# Editing a minibinder against a DUF956 family protein

The target is a DUF956 family protein from Atopobiaceae.

Target sequence: MIAPRTSRALNAQTELTTRGNLLQGPLPRPGTWELGETGIDFVPEDPARGRTQVRWEDVDEVRCDIVREHVRSLTVETVTGERAVMIAADSLGVLRTIAAHVGRDRLVDVNAAG

Starting minibinder: MTKKEKVFEYYLREILKAMTYTLVEGHKKGEKDPEETTKNVMEYSIENFEELIKSKGWTKEEVDKYVKMLDKELKKGLKKLIKEVEKQ

Here is the predicted structure of the unmutated complex.
């Protein structure tokens, strides 16, 4: 087993891998979403940048931007108030995986019953 | 080139790079709807740019102008990218 030099993978076993973008500041960052038993792990395409990781236990709320049964984005807010916008090629897979780990009571459809 | 124009050019270029990776790699890998995913990247990036320049104290006129310019340039870039991936 070889430890990573900068940032370790969050999940020992990945349940879903999908390409996408992280928006946490003004610029989108392309890369890969890895979701698994421990949490959400974003691996940026630019290797000079570090991973962005959120453990399931630290997820407070997930706002889902769903339009005509398409998930445009998912905004994960942590218990410390940090936010990350997830855009994913397999957005339904991401939504289902998150729901399975954090429960539907933490998911909010921003376009429903406004 | 003014300082605000340099900011605009920087964000336009960086957003287009992310859109290019999203669309080109999505198409190459046979993903379900890479055009829609790329459009989502574009739309959220425009919103984030707007919030950024508001926070920097740009006037309402400047915000409206540069957000409209960004939207126009990114939509033009998206159409060009779609044509390129459809040819390949």
């Amino acid at each position: 087993m070889i430890a990573p030099r900068t940032s370790r993978a969050l999940n020992a076993q990945t349940e879903l891998t999908t390409r996408g973008n992280l928006l946490q500041g003004p610029l989108p960052r392309p890369g890969t979403w890895e979701l698994g038993e421990t949490g959400i792990d974003f691996v940026p395409e630019d290797p000079a940048r570090g991973r962005t990781q959120v453990r399931w236990e630290d997820v407070d709320e997930v706002r889902c931007d769903i339009v005509r049964e398409h998930v445009r984005s998912l905004t994960v807010e942590t218990v410390t108030g940090e936010r990350a916008v997830m855009i994913a090629a397999d957005s339904l897979g991401v939504l289902r995986t998150i729901a399975a780990h954090v429960g539907r009571d933490r998911l909010v459809d921003v376009n429903a019953a406004g | 080139m003014t300082k605000k124009e340099k900011v605009f050019e920087y964000y336009l270029r960086e957003i287009l790079k992310a859109m290019t990776y999203t669309l080109v790699e999505g198409h190459k890998k046979g993903e379900k709807d890479p055009e829609e995913t790329t459009k989502n990247v574009m739309e959220y990036s425009i919103e984030n740019f707007e919030e950024l320049i508001k926070s920097k104290g740009w006037t309402k006129e400047e915000v409206d102008k540069y957000v409209k310019m960004l939207d126009k340039e990114l939509k033009k870039g998206l159409k060009k990218l779609i044509k390129e991936v459809e040819k390949q």

All structures and shifts in binding described here are computed predictions, and none has been checked by experiment.

## Trial 1: N40D and L52Y

What do N40D and L52Y, both on the binder's helix 2, do to the starting design?

Result: Predicted affinity is higher, and this variant becomes the current lead. Binder N40 hydrogen-bonds to the backbone of target R72. D40 instead forms a salt bridge with that arginine and hydrogen-bonds to target H70, as binder E36 now does too. Y52 rests on target P26, just as leucine does. The new charge pair is a plausible cause, though the edits are not tested separately.

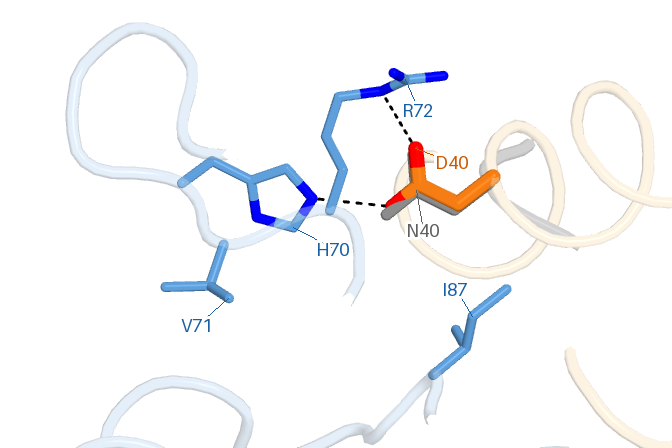
N40D beside target H70, V71, R72 and I87, with the old side chain gray, the new one orange and target residues blue. Dashes in these pictures mark polar contacts in a single prediction; some don't hold up in repeat predictions, and the text doesn't count them.

## Trial 2: V41L and N48D

How does the current lead respond to V41L and N48D on helix 2?

Result: The pair lowers predicted affinity and is dropped. The larger L41 keeps valine's contacts with target N21, P28 and I87, but binder S45 loses touch with target P28. D48 gives up asparagine's hydrogen bond to the backbone of target G25 and only grazes P26. Crowding at 41 or a charge beside an uncharged loop could be responsible.

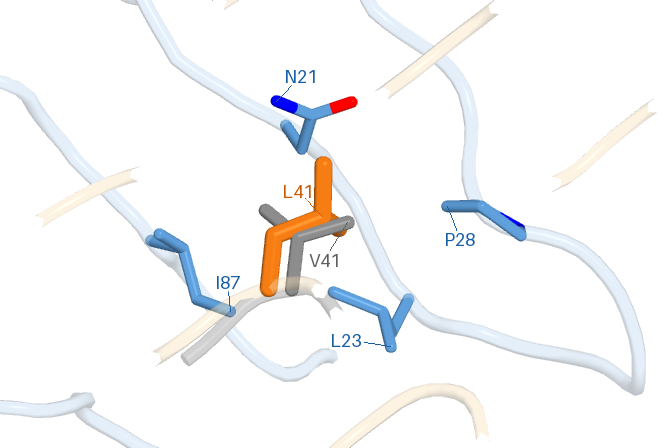
V41L among target N21, L23, P28 and I87.

## Trial 3: G26Q and Y44M

What happens with G26Q on helix 1 and Y44M on helix 2?

Result: Predicted affinity is lower, so neither edit stays. Binder Y44 hydrogen-bonds to target D65 and S73 while lying against R72, V85 and I87. Methionine, with no ring or hydroxyl, retains only target V85 and I87. Q26 hardly reaches the target, and binder E31 and D40 lose their salt bridges, although binder E25 gains one to target R19. Losing tyrosine may matter, but its share is unknown.

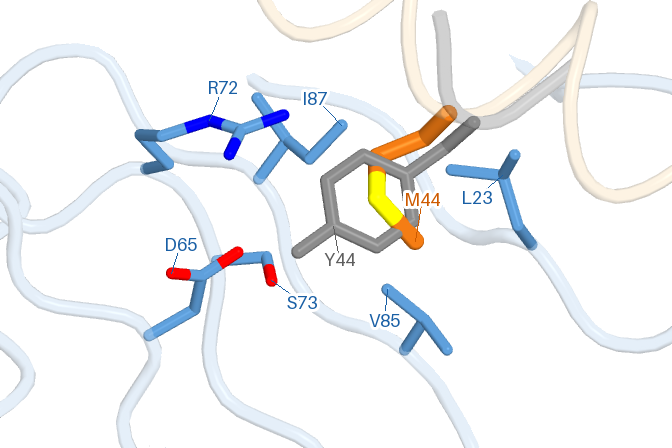
Y44M with target L23, D65, R72, S73, V85 and I87.

## Trial 4: G26Q and E36Y

What if G26Q is paired with E36Y on helix 2?

Result: Predicted affinity is far lower, and the current lead stands. Y36 still leans on target H70 but lacks glutamate's hydrogen bond to it. Q26 again only skims target R19 and A89, and binder E31 again loses its salt bridge to R19. That repetition suggests the glutamine disturbs the binder's nearby loop, so both edits may contribute.

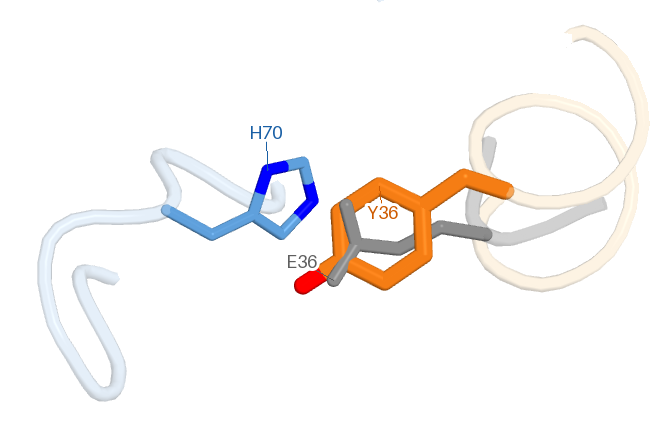
E36Y next to target H70.

## Trial 5: T37Y and F49E

How do T37Y and F49E fare on helix 2?

Result: This variant has lower predicted affinity and is set aside. Where T37 only brushes the target, Y37 presses against target A88 and A89. Meanwhile, binder E31 loses contact with A89, and binder E36 loses its hydrogen bond to target H70. E49, like phenylalanine, scarcely meets target P26. The bulky tyrosine may displace useful neighbors, though the new charge could also be costly.

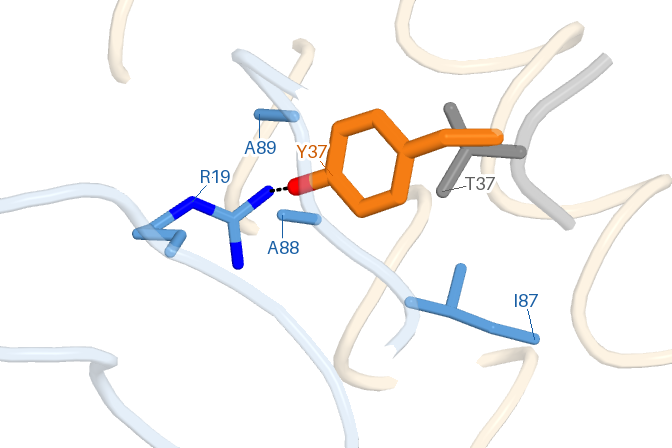
T37Y near target R19, I87, A88 and A89.

## Trial 6: D40Y

What does an aromatic ring on helix 2, D40Y, do by itself?

Result: It lowers predicted affinity, so D40 stays. Tyrosine preserves the packing against target R72 and I87 but forfeits the salt bridge to R72 and the hydrogen bond to H70. Because this edit comes alone, it is good evidence that the site prefers aspartate's polar interactions to extra bulk.

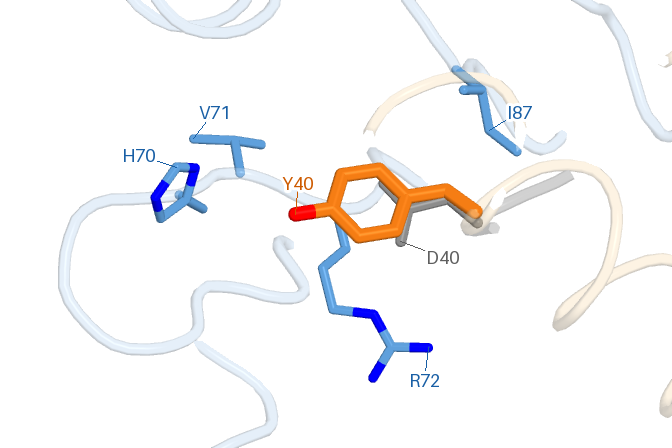
D40Y facing target H70, V71, R72 and I87.

## Trial 7: I15V

Does shortening a helix 1 side chain with I15V make a difference?

Result: Predicted affinity is about the same, and the current lead keeps I15. Both residues are branched and nonpolar, and both sit against target P28. Isoleucine's extra carbon appears unnecessary for covering the proline ring.

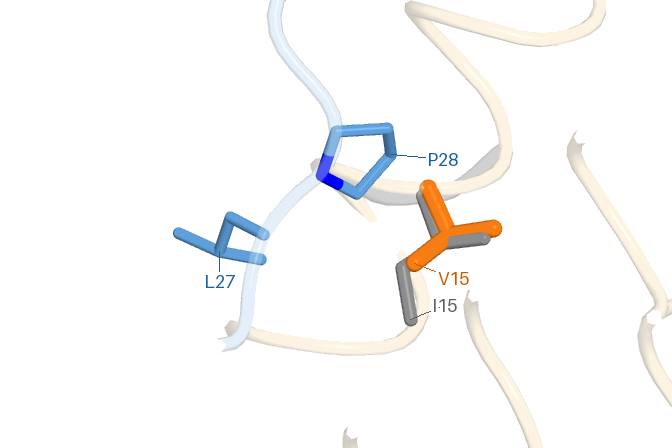
I15V beside target L27 and P28.

## Trial 8: I15Y and E36N

What about I15Y on helix 1 together with E36N on helix 2?

Result: Predicted affinity comes out lower, and both edits are discarded. Y15 extends beyond target P28 to L27 and P26, hydrogen-bonding to the P26 backbone. However, binder Y10, A18 and S45 lose their respective contacts with target L27, P30 and P28. N36 touches target H70 without glutamate's hydrogen bond. The ring's local gains may be outweighed by disturbed neighbors, the missing acid or both.

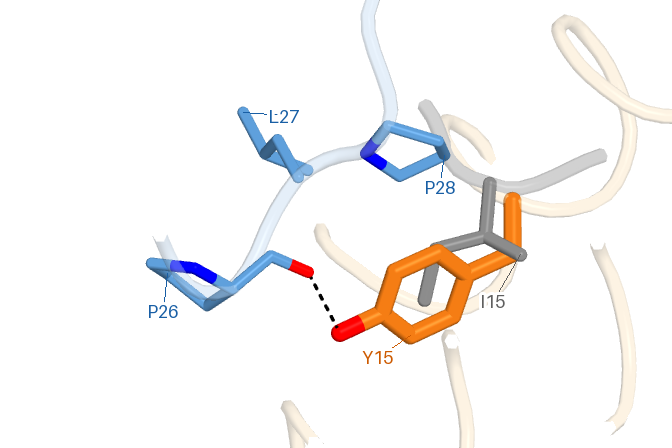
I15Y along target P26, L27 and P28.

## Trial 9: Y21F and D40E

How do two conservative edits, Y21F on helix 1 and D40E on helix 2, play out?

Result: Together they give lower predicted affinity and are not kept. F21 preserves tyrosine's contacts with target P30 and E45. E40 still hydrogen-bonds to target H70, but the salt bridge to target R72 disappears, as does binder E36's hydrogen bond to H70. Glutamate's extra length may misplace an otherwise suitable charge.

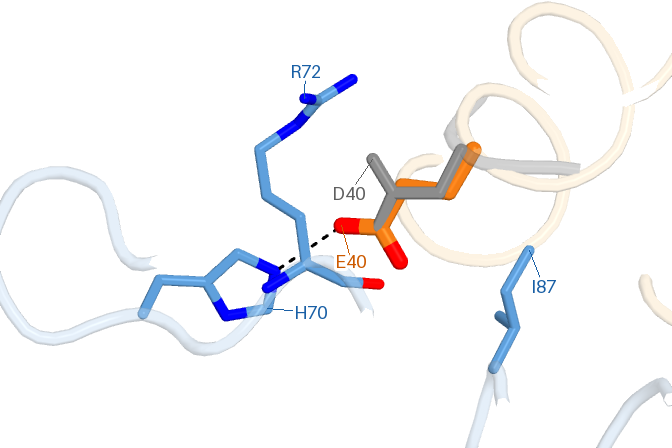
D40E with target H70, R72 and I87.

## Trial 10: K29M and N48A

What follows from K29M on helix 1 and N48A on helix 2?

Result: Predicted affinity is higher, and both edits join the current lead. Binder K29 lies at the fringe of target R19, while M29 makes no lasting target contact. A48 loses the hydrogen bond to the backbone of target G25 but stays against P26, and binder Y21 gains contact with target R19. Removing a positive charge near arginine may help, as may placing a small nonpolar group against proline. The trial cannot separate the two.

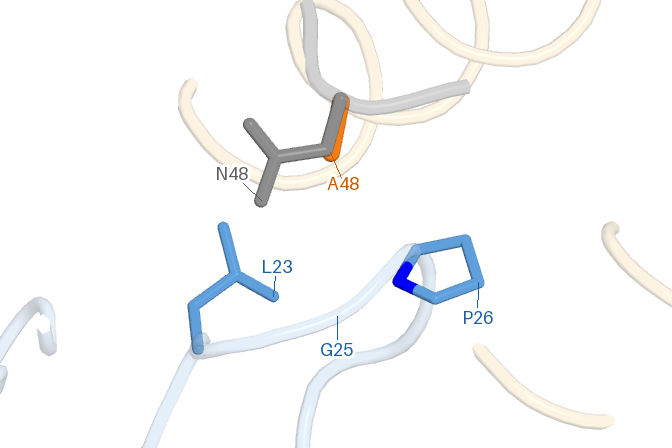
N48A near target L23, G25 and P26.

## Trial 11: E36H and S45I

Where do E36H and S45I, both on helix 2, take the current lead?

Result: They lower predicted affinity, so the lead is unchanged. H36 touches target H70 without the hydrogen bond. I45 adds target L23 and P26 to serine's contact with P28, but binder D40 loses its salt bridge to target R72, and binder Y44 its hydrogen bond to target D65. The added nonpolar packing apparently fails to repay the polar losses.

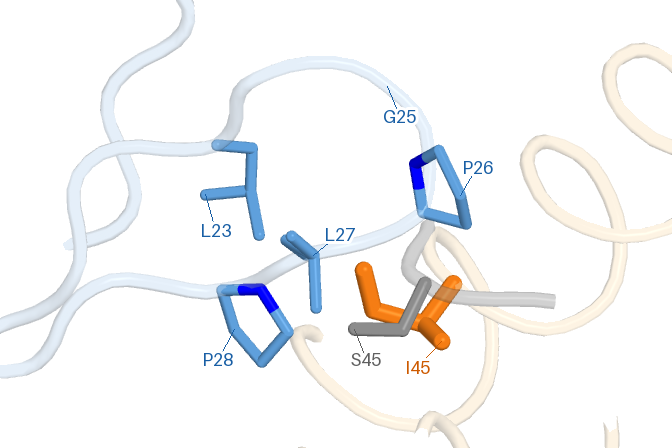
S45I among target L23, G25, P26, L27 and P28.

## Trial 12: T22L and E36S

What is the effect of T22L on helix 1 combined with E36S on helix 2?

Result: Predicted affinity is much lower, and the pair is dropped. Binder T22 hydrogen-bonds to target N21, whereas leucine has no hydroxyl and settles against target G20. The short S36 hardly reaches target H70, glutamate's hydrogen-bond partner. Binder D40's salt bridge and binder Y44's bond to target D65 also vanish. Removing polar anchors from both helices could explain the size of the fall.

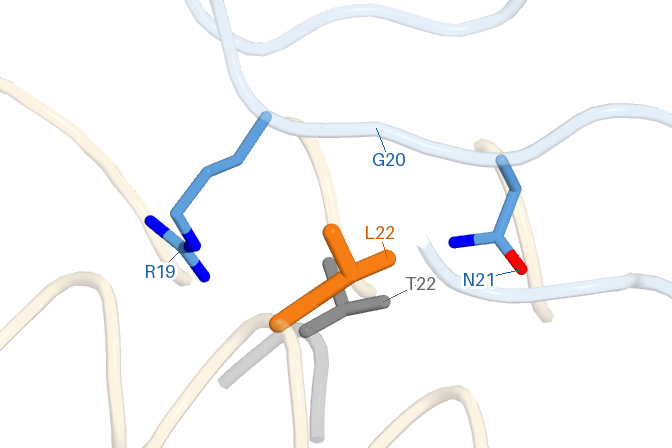
T22L beside target R19, G20 and N21.

## Trial 13: Y11H

Does exchanging one ring for another on helix 1, Y11H, matter?

Result: The edit gives higher predicted affinity and enters the current lead. Histidine is smaller and more polar than tyrosine, yet both lie against target P26 and L27. The gain belongs to this edit alone, but the contacts do not explain it.

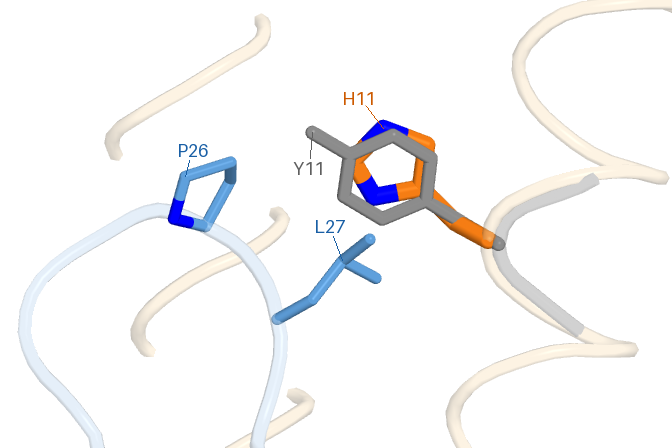
Y11H next to target P26 and L27.

## Trial 14: Y52F

What happens when Y52F removes a hydroxyl from helix 2?

Result: Predicted affinity is essentially unchanged, and Y52 remains. Either ring rests on target P26, a common pairing of aromatic and proline. The hydroxyl seems to add little here.

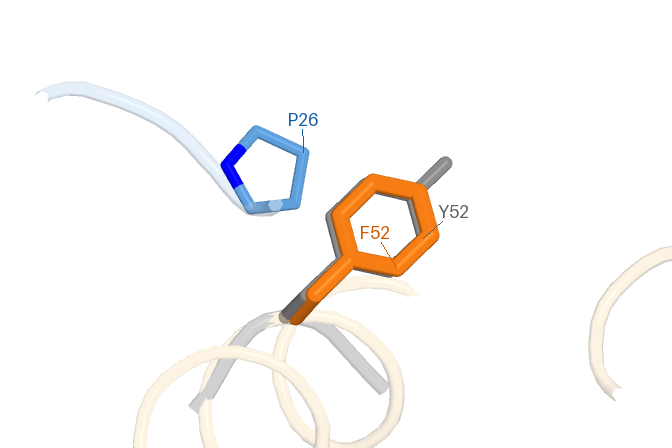
Y52F with target P26.

## Trial 15: E31D

How does the binder's loop respond to a shorter acid, E31D?

Result: Predicted affinity holds about level, so E31 is retained. Aspartate keeps both the salt bridge to target R19 and the contact with A89, while binder M29 comes to touch R19. The loop may be adaptable enough to position either acid.

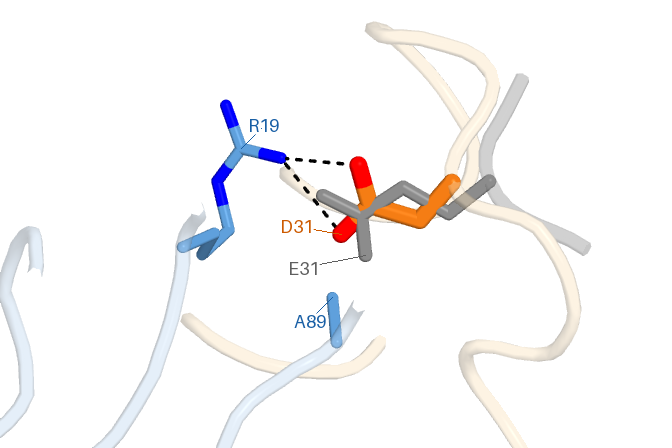
E31D near target R19 and A89.

## Trial 16: Y21F and E43D

What does Y21F on helix 1 do alongside E43D on helix 2?

Result: There is little change in predicted affinity, and neither edit is adopted. F21 keeps tyrosine's contacts with target R19, P30 and E45, adding G31 and a backbone hydrogen bond to R19. D43 preserves the salt bridge to target R72. Tolerance of Y21F here makes D40E the likelier cause of the loss in trial 9.

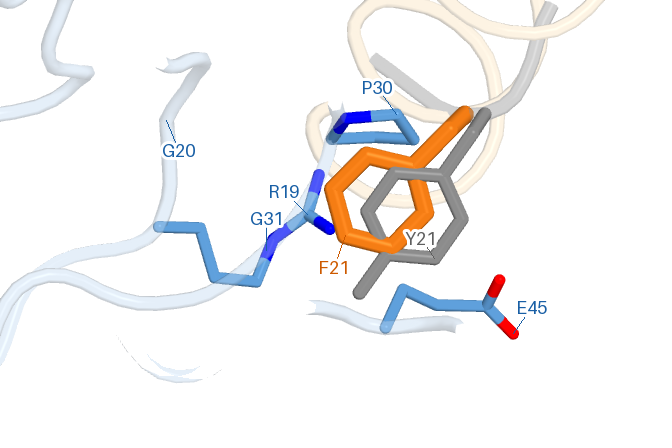
Y21F among target R19, G20, P30, G31 and E45.

## Trial 17: Y21L and V41A

What comes of smaller side chains on both helices, Y21L and V41A?

Result: Predicted affinity is similar, and the current lead stays. L21 keeps target P30 but loses R19 and E45, while A41 keeps target N21 but loses P28 and I87. The salt bridges of binder E31 and D40 also go, along with binder Y44's bond to target D65. The contacts do not account for this outcome, a caution against treating any one of them as essential.

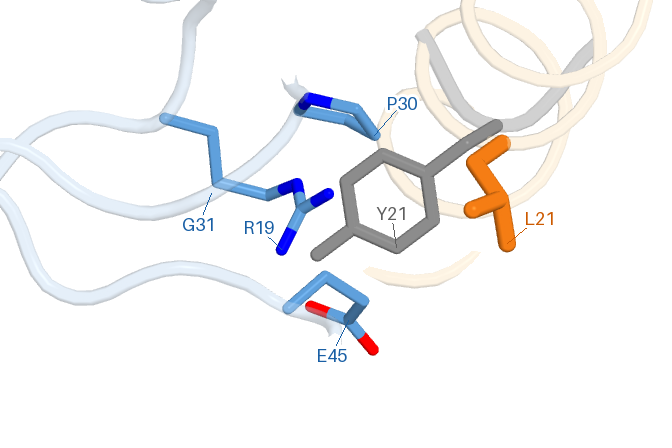
Y21L with target R19, P30, G31 and E45.

## Trial 18: F49Y

Does adding a hydroxyl on helix 2 through F49Y change anything?

Result: Predicted affinity hardly moves, and F49 is kept. Both rings make only glancing contact with target P26, so the hydroxyl probably has little to engage. Binder A18 loses contact with target P30 at no evident cost.

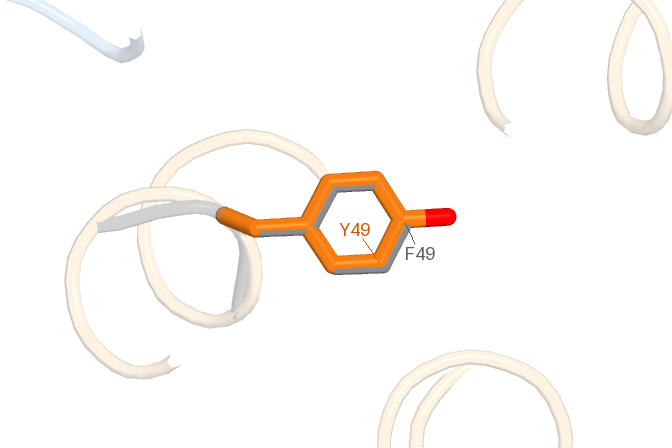
F49Y, with no target residue close enough to be drawn.

## Trial 19: V24M

What does a longer nonpolar side chain, V24M, do on helix 1?

Result: It leaves predicted affinity about the same and is not carried forward. Neither valine nor methionine touches the target consistently, which probably explains the tolerance.

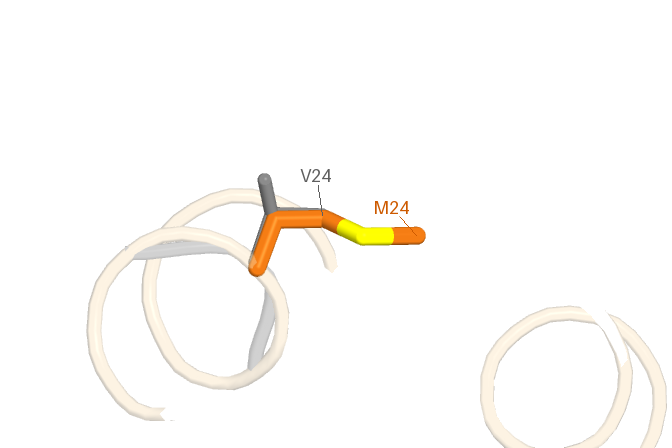
V24M, with no target residue near enough to show.

## What this target wants from a binder

The best design is the lead from trial 13, carrying Y11H, K29M, N40D, N48A and L52Y. Its predicted affinity is far higher than that of the start, and its interface is modelled with confidence.

Final sequence: MTKKEKVFEYHLREILKAMTYTLVEGHKMGEKDPEETTKDVMEYSIEAFEEYIKSKGWTKEEVDKYVKMLDKELKKGLKKLIKEVEKQ

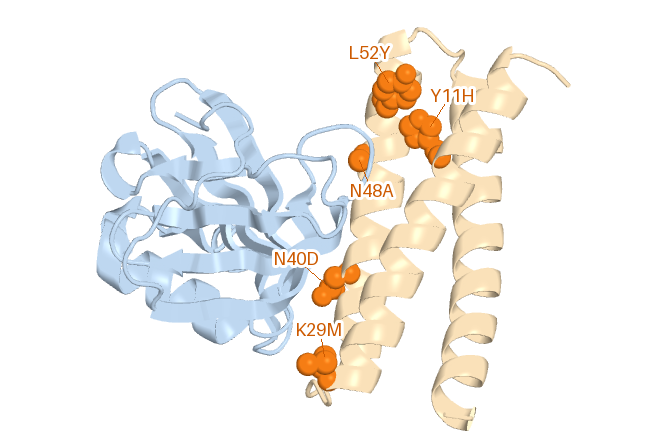
The final complex, with the target pale blue, the binder pale orange and side chains that differ from the start as orange spheres.

The predictions favor acids on helix 2 facing target H70 and R72. Aspartate is the best residue tried at binder position 40, while either acid appears to serve at 43. Every variant replacing binder E36 has lower predicted affinity, although each carries a second edit. With the same caveat, the predictions favor hydroxyl-bearing side chains at binder T22, facing target N21, and binder Y44, facing target D65 and S73.

Along the target's P26, L27 and P28 loop, the favored binder surface has histidine at 11, isoleucine or valine at 15, alanine at 48 and an aromatic ring at 52, though the last two arrive in paired edits. Near target R19, the predictions accept either acid at binder position 31 and may prefer an uncharged residue at 29. Binder position 21 tolerates other large nonpolar side chains.

The predictions argue against tyrosine at binder position 40 and, from paired edits only, against extra bulk at 15, 26, 37, 41 or 45 and acids at 48 or 49. Overall, they favor side chains that match the local charge and fit without displacing their neighbors.